Engineer: The target is an ACB domain-containing protein from Malassezia, possibly just one domain of it. The site is a mostly helical face with adjoining loops, and the binder is a nanobody.

Target sequence: MSDAQFQKAVEIIRNLPKNSPAKVTQAQQLKFYSLYKQATEGDCNTQRPGMLDLTGRAKWDAWNKVKGMSGEQAKKEYVDTFFEVFEPLKDDAEFAKYFEEIKNVA

Starting nanobody: QVQLQESGGGLVQPGGSLRLSCAASGDISNFFLMGWYRQSPGKQRELVATITSDGITAHVYSVKGRFTISRENAKNAWYLQMNSLKPEDTGVYYCHARNFLFYESWGQGTQVTVSS

The predicted pose of the binder on its target:
């Protein structure tokens, strides 16, 4: 799995439109976040966010949970997760294009 | 796409109470955080209170003990009970929802005015 495929998948996730047909569960959202952080920043090394930052605390907990995973494994799992989560949309015109974009950058 | 609509705002005297409601249309099952923000004239929109999909709440210090956020999953709604209202609570109140990625939705706002 190449770094270019990881970067393309991240770009697609970041730029998904608000009216996208994608249904991404809370657990899947946290999985993308944690793998992104592990791939780009390594093991969780920050202080857990304060009590008012409920979203940040959940995100931090997910990142801390993948401590020890290599950056290369995290990139691979990010891309694998993309294909797994968005498989139901494989015949949607936009998502078929996204899948080809990721496959073809390698 | 989720759309949010506030109701329950109005004019109230200091010490009074209001209950704001936010109704969501569409599927909110993937949103983690729901909440209320407010914007006073000439100021930036600020957080008031939040509630998670599993019911954990947080309130900013200036409203703690006076305001209570709650939700009703069966109706796709969350609420802000505002007691002991003060003139400084005056502003436009917006409901808000977001997930762990980049998706969020805002309501159009409801005016709350606290004056004698």
């Amino acid at each position: 799995m190449s770094d270019a495929q990881f970067q393309k998948a991240v770009e697609i996730i970041r730029n998904l439109p608000k009216n996208s047909p994608a249904k991404v569960t809370q657990a899947q959202q946290l999985k993308f976040y944690s793998l992104y952080k592990q791939a780009t920043e390594g093991d969780c090394n920050t202080q857990r966010p304060g009590m008012l930052d409920l979203t940040g605390r959940a995100k931090w907990d997910a990142w801390n949970k993948v401590k020890g995973m290599s950056g290369e494994q995290a990139k691979k799992e990010y891309v694998d997760t993309f294909f797994e989560v968005f498989e139901p949309l494989k015949d949607d015109a936009e998502f078929a294009k996204y899948f080809e974009e990721i496959k073809n950058v390698a | 796409q989720v759309q949010l609509q506030e109701s329950g705002g109005g004019l109230v005297q200091p010490g009074g109470s209001l209950r704001l409601s936010c109704a969501a249309s569409g599927d909110i099952s993937n949103f983690f955080l729901m909440g209320w923000y407010r914007q006073s004239p000439g100021k930036q929109r600020e957080l008031v209170a939040t509630i998670t999909s599993d019911g954990i709440t947080a309130h900013v210090y200036s409203v703690k003990g006076r305001f209570t956020i709650s939700r009703e999953n069966a109706k796709n709604a969350w609420y802000l009970q505002m007691n002991s209202l003060k003139p400084e609570d005056t502003g436009v109140y917006y409901c808000h929802a977001r997930n762990f990625l980049f998706y969020e939705s805002w309501g159009q706002g409801t005016q709350v005015t606290v004056s004698s």

Analyst: All structures here are computed, and every verdict on binding is a prediction from a modelled interface, not a measurement. Numbering runs sequentially along each chain, without an antibody scheme. Each mutation is made in the binder's best version so far, the working design.

Engineer: In CDR3, R98 only grazes the target's T55. Is R98→N a gain or a loss for binding?

Analyst: A large predicted loss. The variant has no reliable docked position. So light a contact doesn't explain that, though arginine's charge may suit the target's nearby D53.

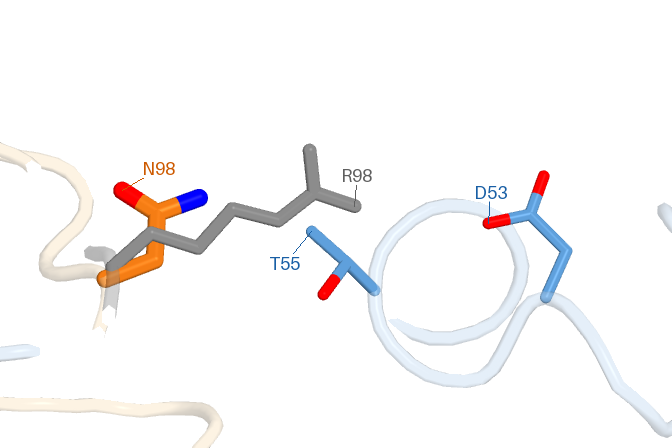
R98→N overlaid on the earlier pose near the target's D53 and T55, with the old side chain gray, the new one orange and target residues blue. Here and below, any dashes link polar atoms that lie close in one sampled model; some don't hold up in repeat predictions, and the text doesn't count them.

Engineer: Y103, also in CDR3, rests against the target's L16. Does Y103→Q make a stronger binder or a weaker one?

Analyst: A much weaker one, as modelled, and its placement is uncertain. Glutamine probably cannot cover a leucine as an aromatic ring does.

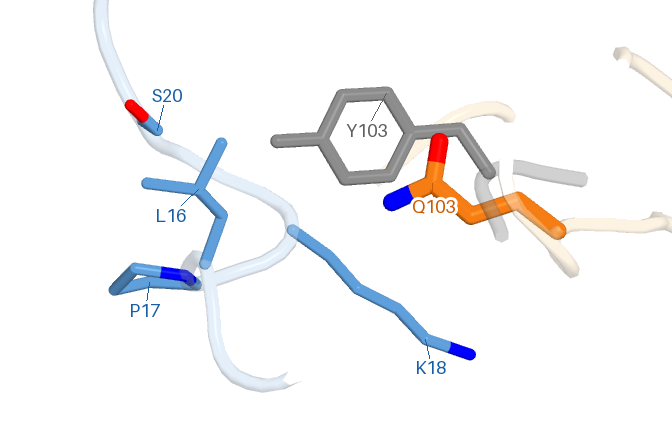
Y103→Q with the target's L16, P17, K18 and S20.

Engineer: CDR3's F100 lies against the target's Q26, Q29, L30, T55, A58 and K59, and its backbone hydrogen-bonds to Q29. Is F100→Y better, worse or the same?

Analyst: Far worse in the prediction, with no dependable binding geometry. Tyrosine adds only a hydroxyl, so this pocket may lack room or a polar partner for it.

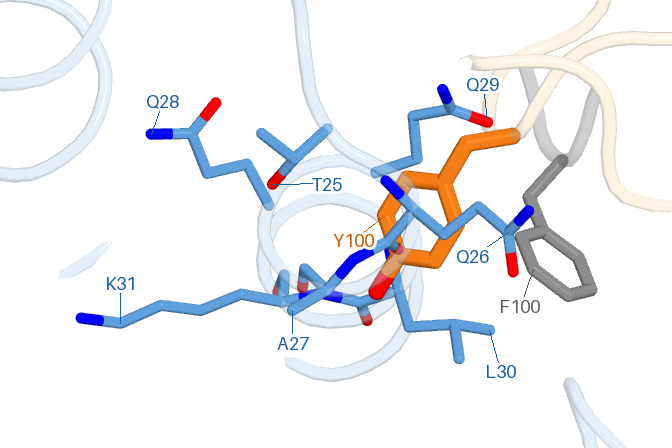
F100→Y overlaid on the earlier pose near the target's Q26, Q29 and L30.

Engineer: If Y103→V replaces the ring beside the target's L16, is binding stronger or weaker?

Analyst: Predicted to be weaker, and the docking is unsettled. Valine is nonpolar but short. Taken with glutamine, it suggests that the ring's size and shape matter.

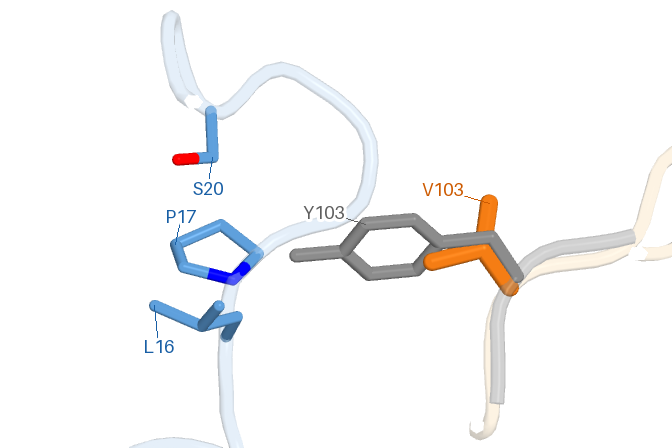
Y103→V with the target's L16, P17 and S20.

Engineer: CDR3's E104 just brushes the target's K18. Is E104→Y a gain or a loss?

Analyst: Seemingly neither; the prediction is a wash, so E104 stays. Tyrosine finds no consistent partner on the target, and the glutamate apparently contributes little.

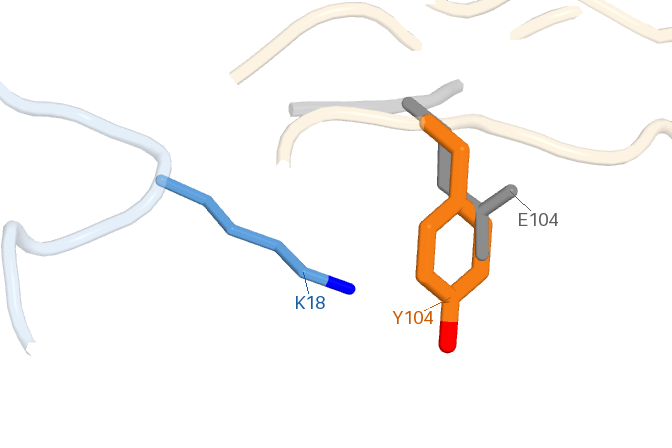
E104→Y with the target's K18.

Engineer: F100→M puts a flexible chain where the ring sits between the target's Q26–L30 and T55–K59 stretches. A stronger binder or a weaker one?

Analyst: A weaker one by prediction, with no trustworthy placement. Methionine keeps the hydrophobic character but probably fills the space less well than a flat, rigid ring.

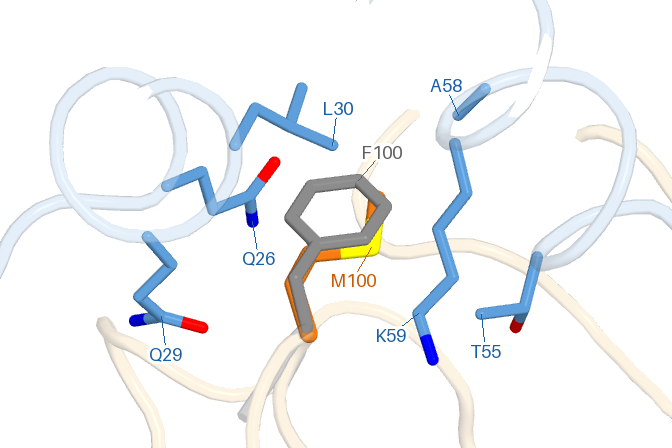
F100→M with the target's Q26, Q29, L30, T55, A58 and K59.

Engineer: In CDR1, L33 leans on the target's L54. Is L33→S better, worse or the same?

Analyst: Better, as computed, and it becomes the working design. S33 hydrogen-bonds to the target's T55. The binder's R98 also gains a salt bridge to the target's D53, and the binder's L101 now meets the target's F32 and Y33. A small hydroxyl side chain may let the loops settle closer while adding a bond of its own.

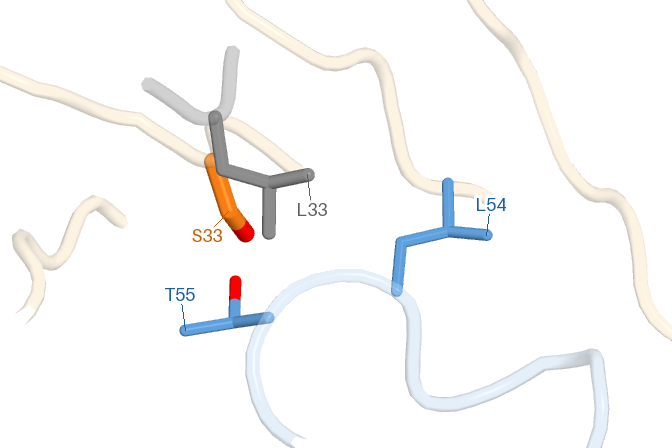
L33→S with the target's L54 and T55.

Engineer: In that design, CDR3's F102 sits against the target's I13 and R14. With F102→Y, is binding stronger or weaker?

Analyst: Stronger in the model, so the working design is now L33→S/F102→Y. The ring keeps both contacts and the residue gains a hydrogen bond to R14. The hydroxyl that is disfavored at binder position 100 seems to find a polar partner here.

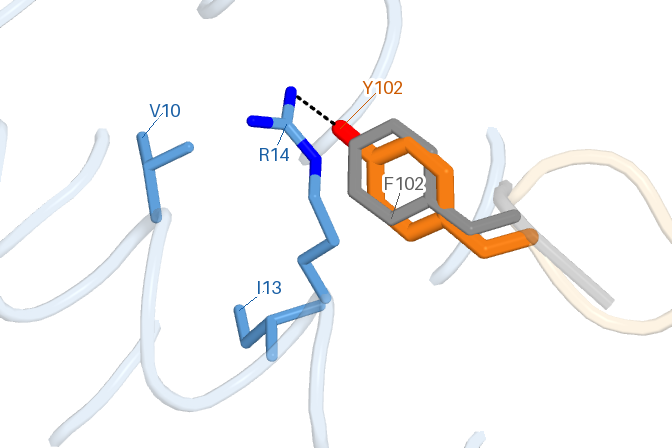
F102→Y with the target's V10, I13 and R14.

Engineer: CDR3's L101 nestles against the target's Q29, F32 and Y33. Is L101→I a gain or a loss?

Analyst: A large computed loss, leaving the complex poorly defined. Isoleucine is the same size but branches next to the backbone, which may spoil its reach or the loop's shape.

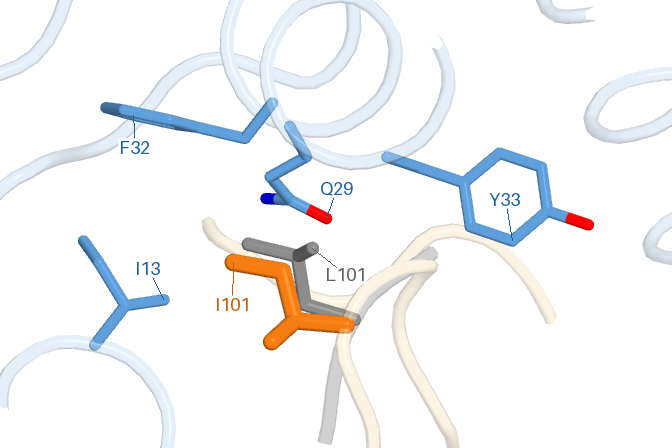
L101→I with the target's I13, Q29, F32 and Y33.

Engineer: The binder's own F32, in CDR1, contacts the target's Q26 and T55. Does F32→L give a stronger binder or a weaker one?

Analyst: A much weaker one is expected, and no convincing arrangement emerges. Leucine may be too small to span those separate parts of the target.

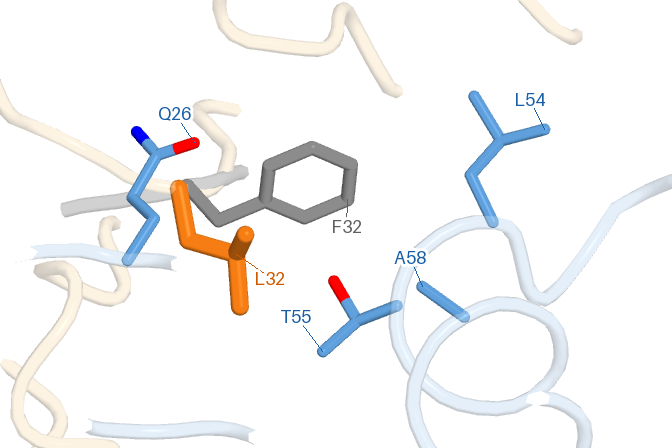
Binder F32→L overlaid on the earlier pose near the target's Q26, L54, T55 and A58.

Engineer: F100→T puts a small polar residue in place of the ring that spans the target's Q26–L30 and T55–K59. Better, worse or the same?

Analyst: Predicted to be far worse. Threonine merely skims the target's Q29. The binder's F32 and L101 now touch the target's L30, and L101 makes a backbone hydrogen bond to Q29. But the binder's N30 loses its backbone bond to Q29, and its D27 and R98 lose salt bridges to the target's K23 and D53. The interface seems to shift without a ring to anchor it.

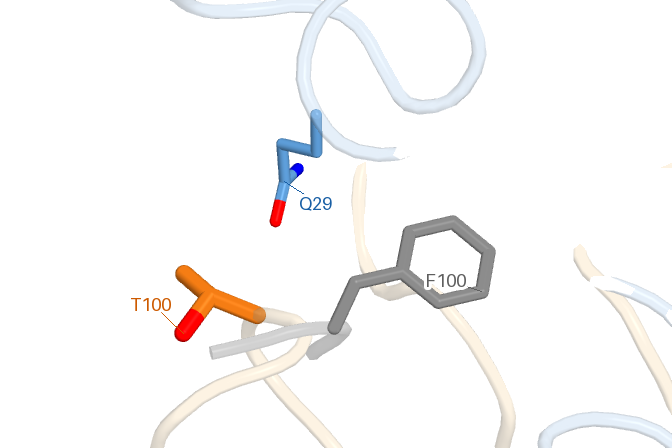
F100→T with the target's Q29, the old binder overlaid on the new pose.

Engineer: If L101→H replaces the leucine against the target's Q29, F32 and Y33, is binding stronger or weaker?

Analyst: Much weaker, as modelled. Histidine keeps only a faint touch on Q29. The binder's F100 gains a backbone hydrogen bond to the target's K59, but R98's salt bridge goes, as do the binder's N99 contact with the target's Q29 and Y102 contact with the target's I13. Like isoleucine, this polar ring probably has the wrong shape for the spot.

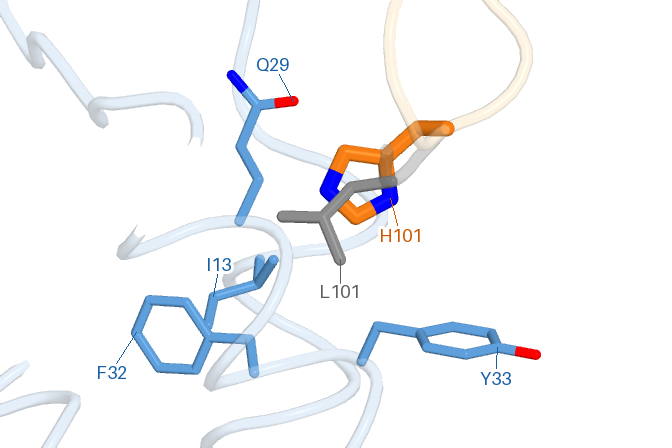
L101→H with the target's I13, Q29, F32 and Y33.

Engineer: In CDR2, T52 presses on the target's L54. Is T52→S a gain or a loss?

Analyst: A predicted gain, and it joins the working design. Serine itself hardly reaches L54, but the binder's F32 now lies against that leucine, and R98 hydrogen-bonds to the target's T55. Dropping a methyl group may make room for the neighbors to fit better.

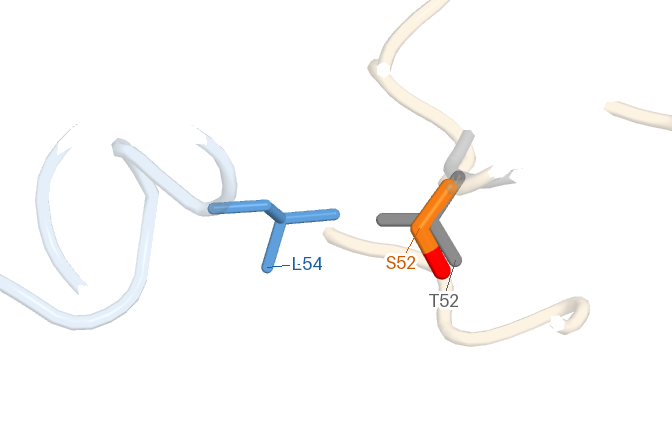
T52→S with the target's L54.

Engineer: Next door, S53 hydrogen-bonds to the target's Q26. Does S53→L make a stronger binder or a weaker one?

Analyst: A far weaker one in the prediction. Leucine cannot make that side-chain bond and only grazes Q26. The binder's F32 loses the target's A58, its T50 loses the target's L54, and R98's bond to the target's T55 disappears. The added bulk plausibly pushes the surfaces apart.

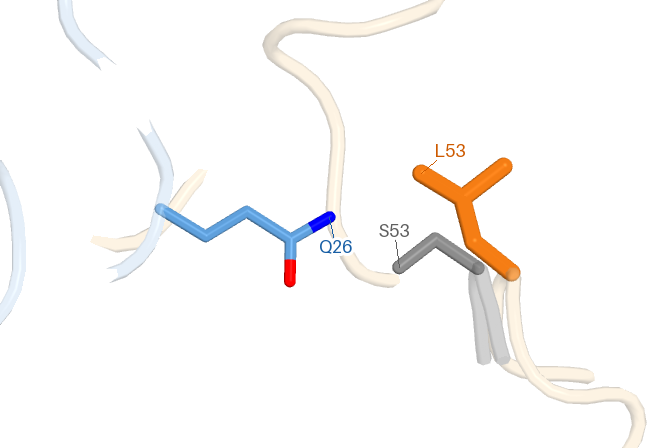
S53→L with the target's Q26.

Engineer: CDR3's N99 rests on the target's Q29. Is N99→Q better, worse or the same?

Analyst: Far worse, as computed, with the binder's position left in doubt. The amide is retained, so the extra length may crowd Q29 or disturb the loop beside the binder's F100.

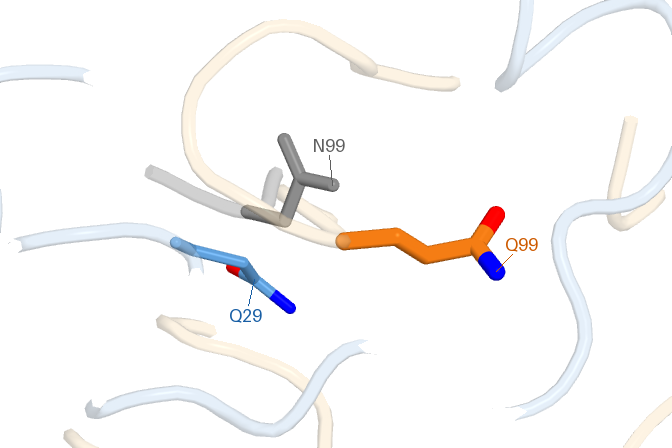
N99→Q overlaid on the earlier pose near the target's Q29.

Engineer: With T52→S in place, L101 still touches the target's Q29, F32 and Y33. Is binding stronger or weaker with L101→I now?

Analyst: Again predicted to be much weaker. This time the model places the binder, and isoleucine keeps Q29 but misses the target's F32 and Y33. That supports the idea that leucine's shape is what reaches those rings.

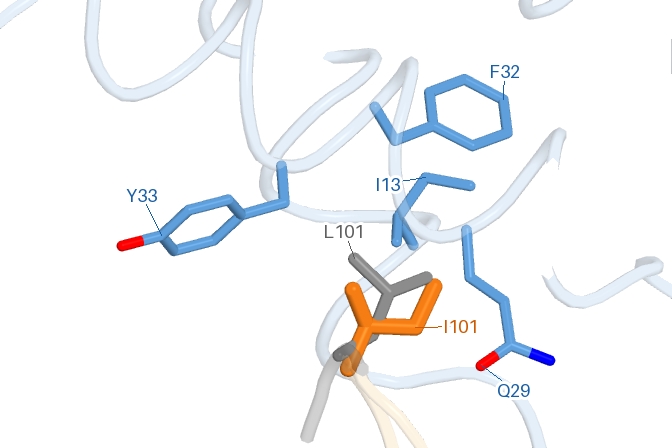
L101→I with the target's I13, Q29, F32 and Y33.

Engineer: The binder's S33 hydrogen-bonds to the target's T55. Is S33→T a gain or a loss?

Analyst: Neither, by prediction, so serine stays. Threonine keeps the bond, and both it and the binder's I56 gain contact with the target's L54. However, the binder's R98 loses its bonds to the target's D53 and T55 and nears the like-charged K59, while Y102 loses its bond to the target's R14. These changes seem to cancel.

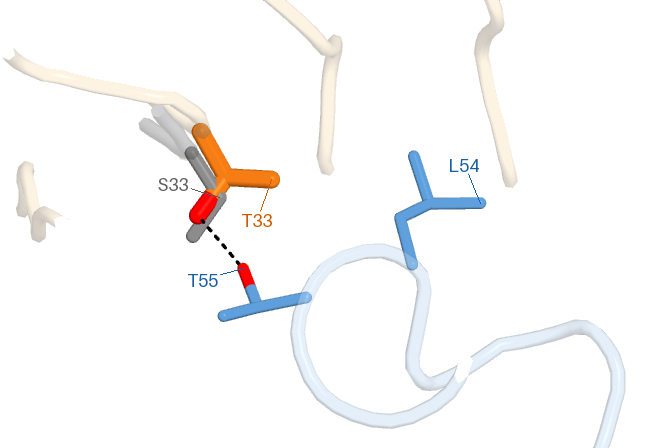
S33→T with the target's L54 and T55.

Engineer: The binder's Y102 lies against the target's I13 and R14 and hydrogen-bonds to R14. Does Y102→L give a stronger binder or a weaker one?

Analyst: A much weaker one, as modelled. Leucine retains only a glancing contact with R14. Since phenylalanine touches both residues too, the ring probably supplies the fit and the hydroxyl adds to it.

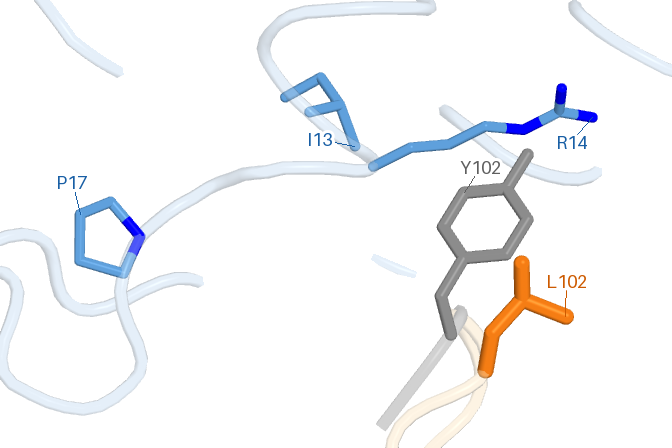
Y102→L with the target's I13, R14 and P17.

Engineer: Which design comes out best overall?

Analyst: L33→S/T52→S/F102→Y. It is predicted to bind far better than the start, with moderate confidence in the modelled interface.

Final nanobody: QVQLQESGGGLVQPGGSLRLSCAASGDISNFFSMGWYRQSPGKQRELVATISSDGITAHVYSVKGRFTISRENAKNAWYLQMNSLKPEDTGVYYCHARNFLYYESWGQGTQVTVSS

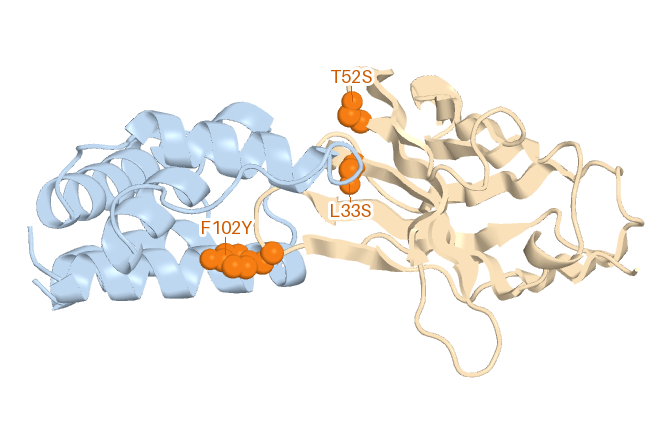
The final complex, with the target pale blue, the binder pale orange and the side chains that differ from the start as orange spheres.

Engineer: So what does this target want from a binder?

Analyst: The predictions favor a closely fitted CDR3. Binder position 100 prefers phenylalanine, between the target's Q26–L30 and T55–K59. Position 101 prefers leucine against the target's F32 and Y33, and 102 prefers tyrosine at the target's I13 and R14. Arginine at 98 pairs with the target's D53, and asparagine at 99 suits the target's Q29. Tyrosine is favored at 103, though it makes no clear contact in the final model, while 104 tolerates tyrosine.

In CDR1 and CDR2, the predictions favor phenylalanine at binder position 32 and small hydroxyl side chains around the target's Q26, L54 and T55: serine or threonine at 33, and serine at 52 and 53. They disfavor leucine at 33 or 53 and the loss of a ring at 32, 100, 102 or 103. Even conservative swaps at 99, 100 and 101 carry large predicted costs, so matching chemistry seems insufficient there without matching shape.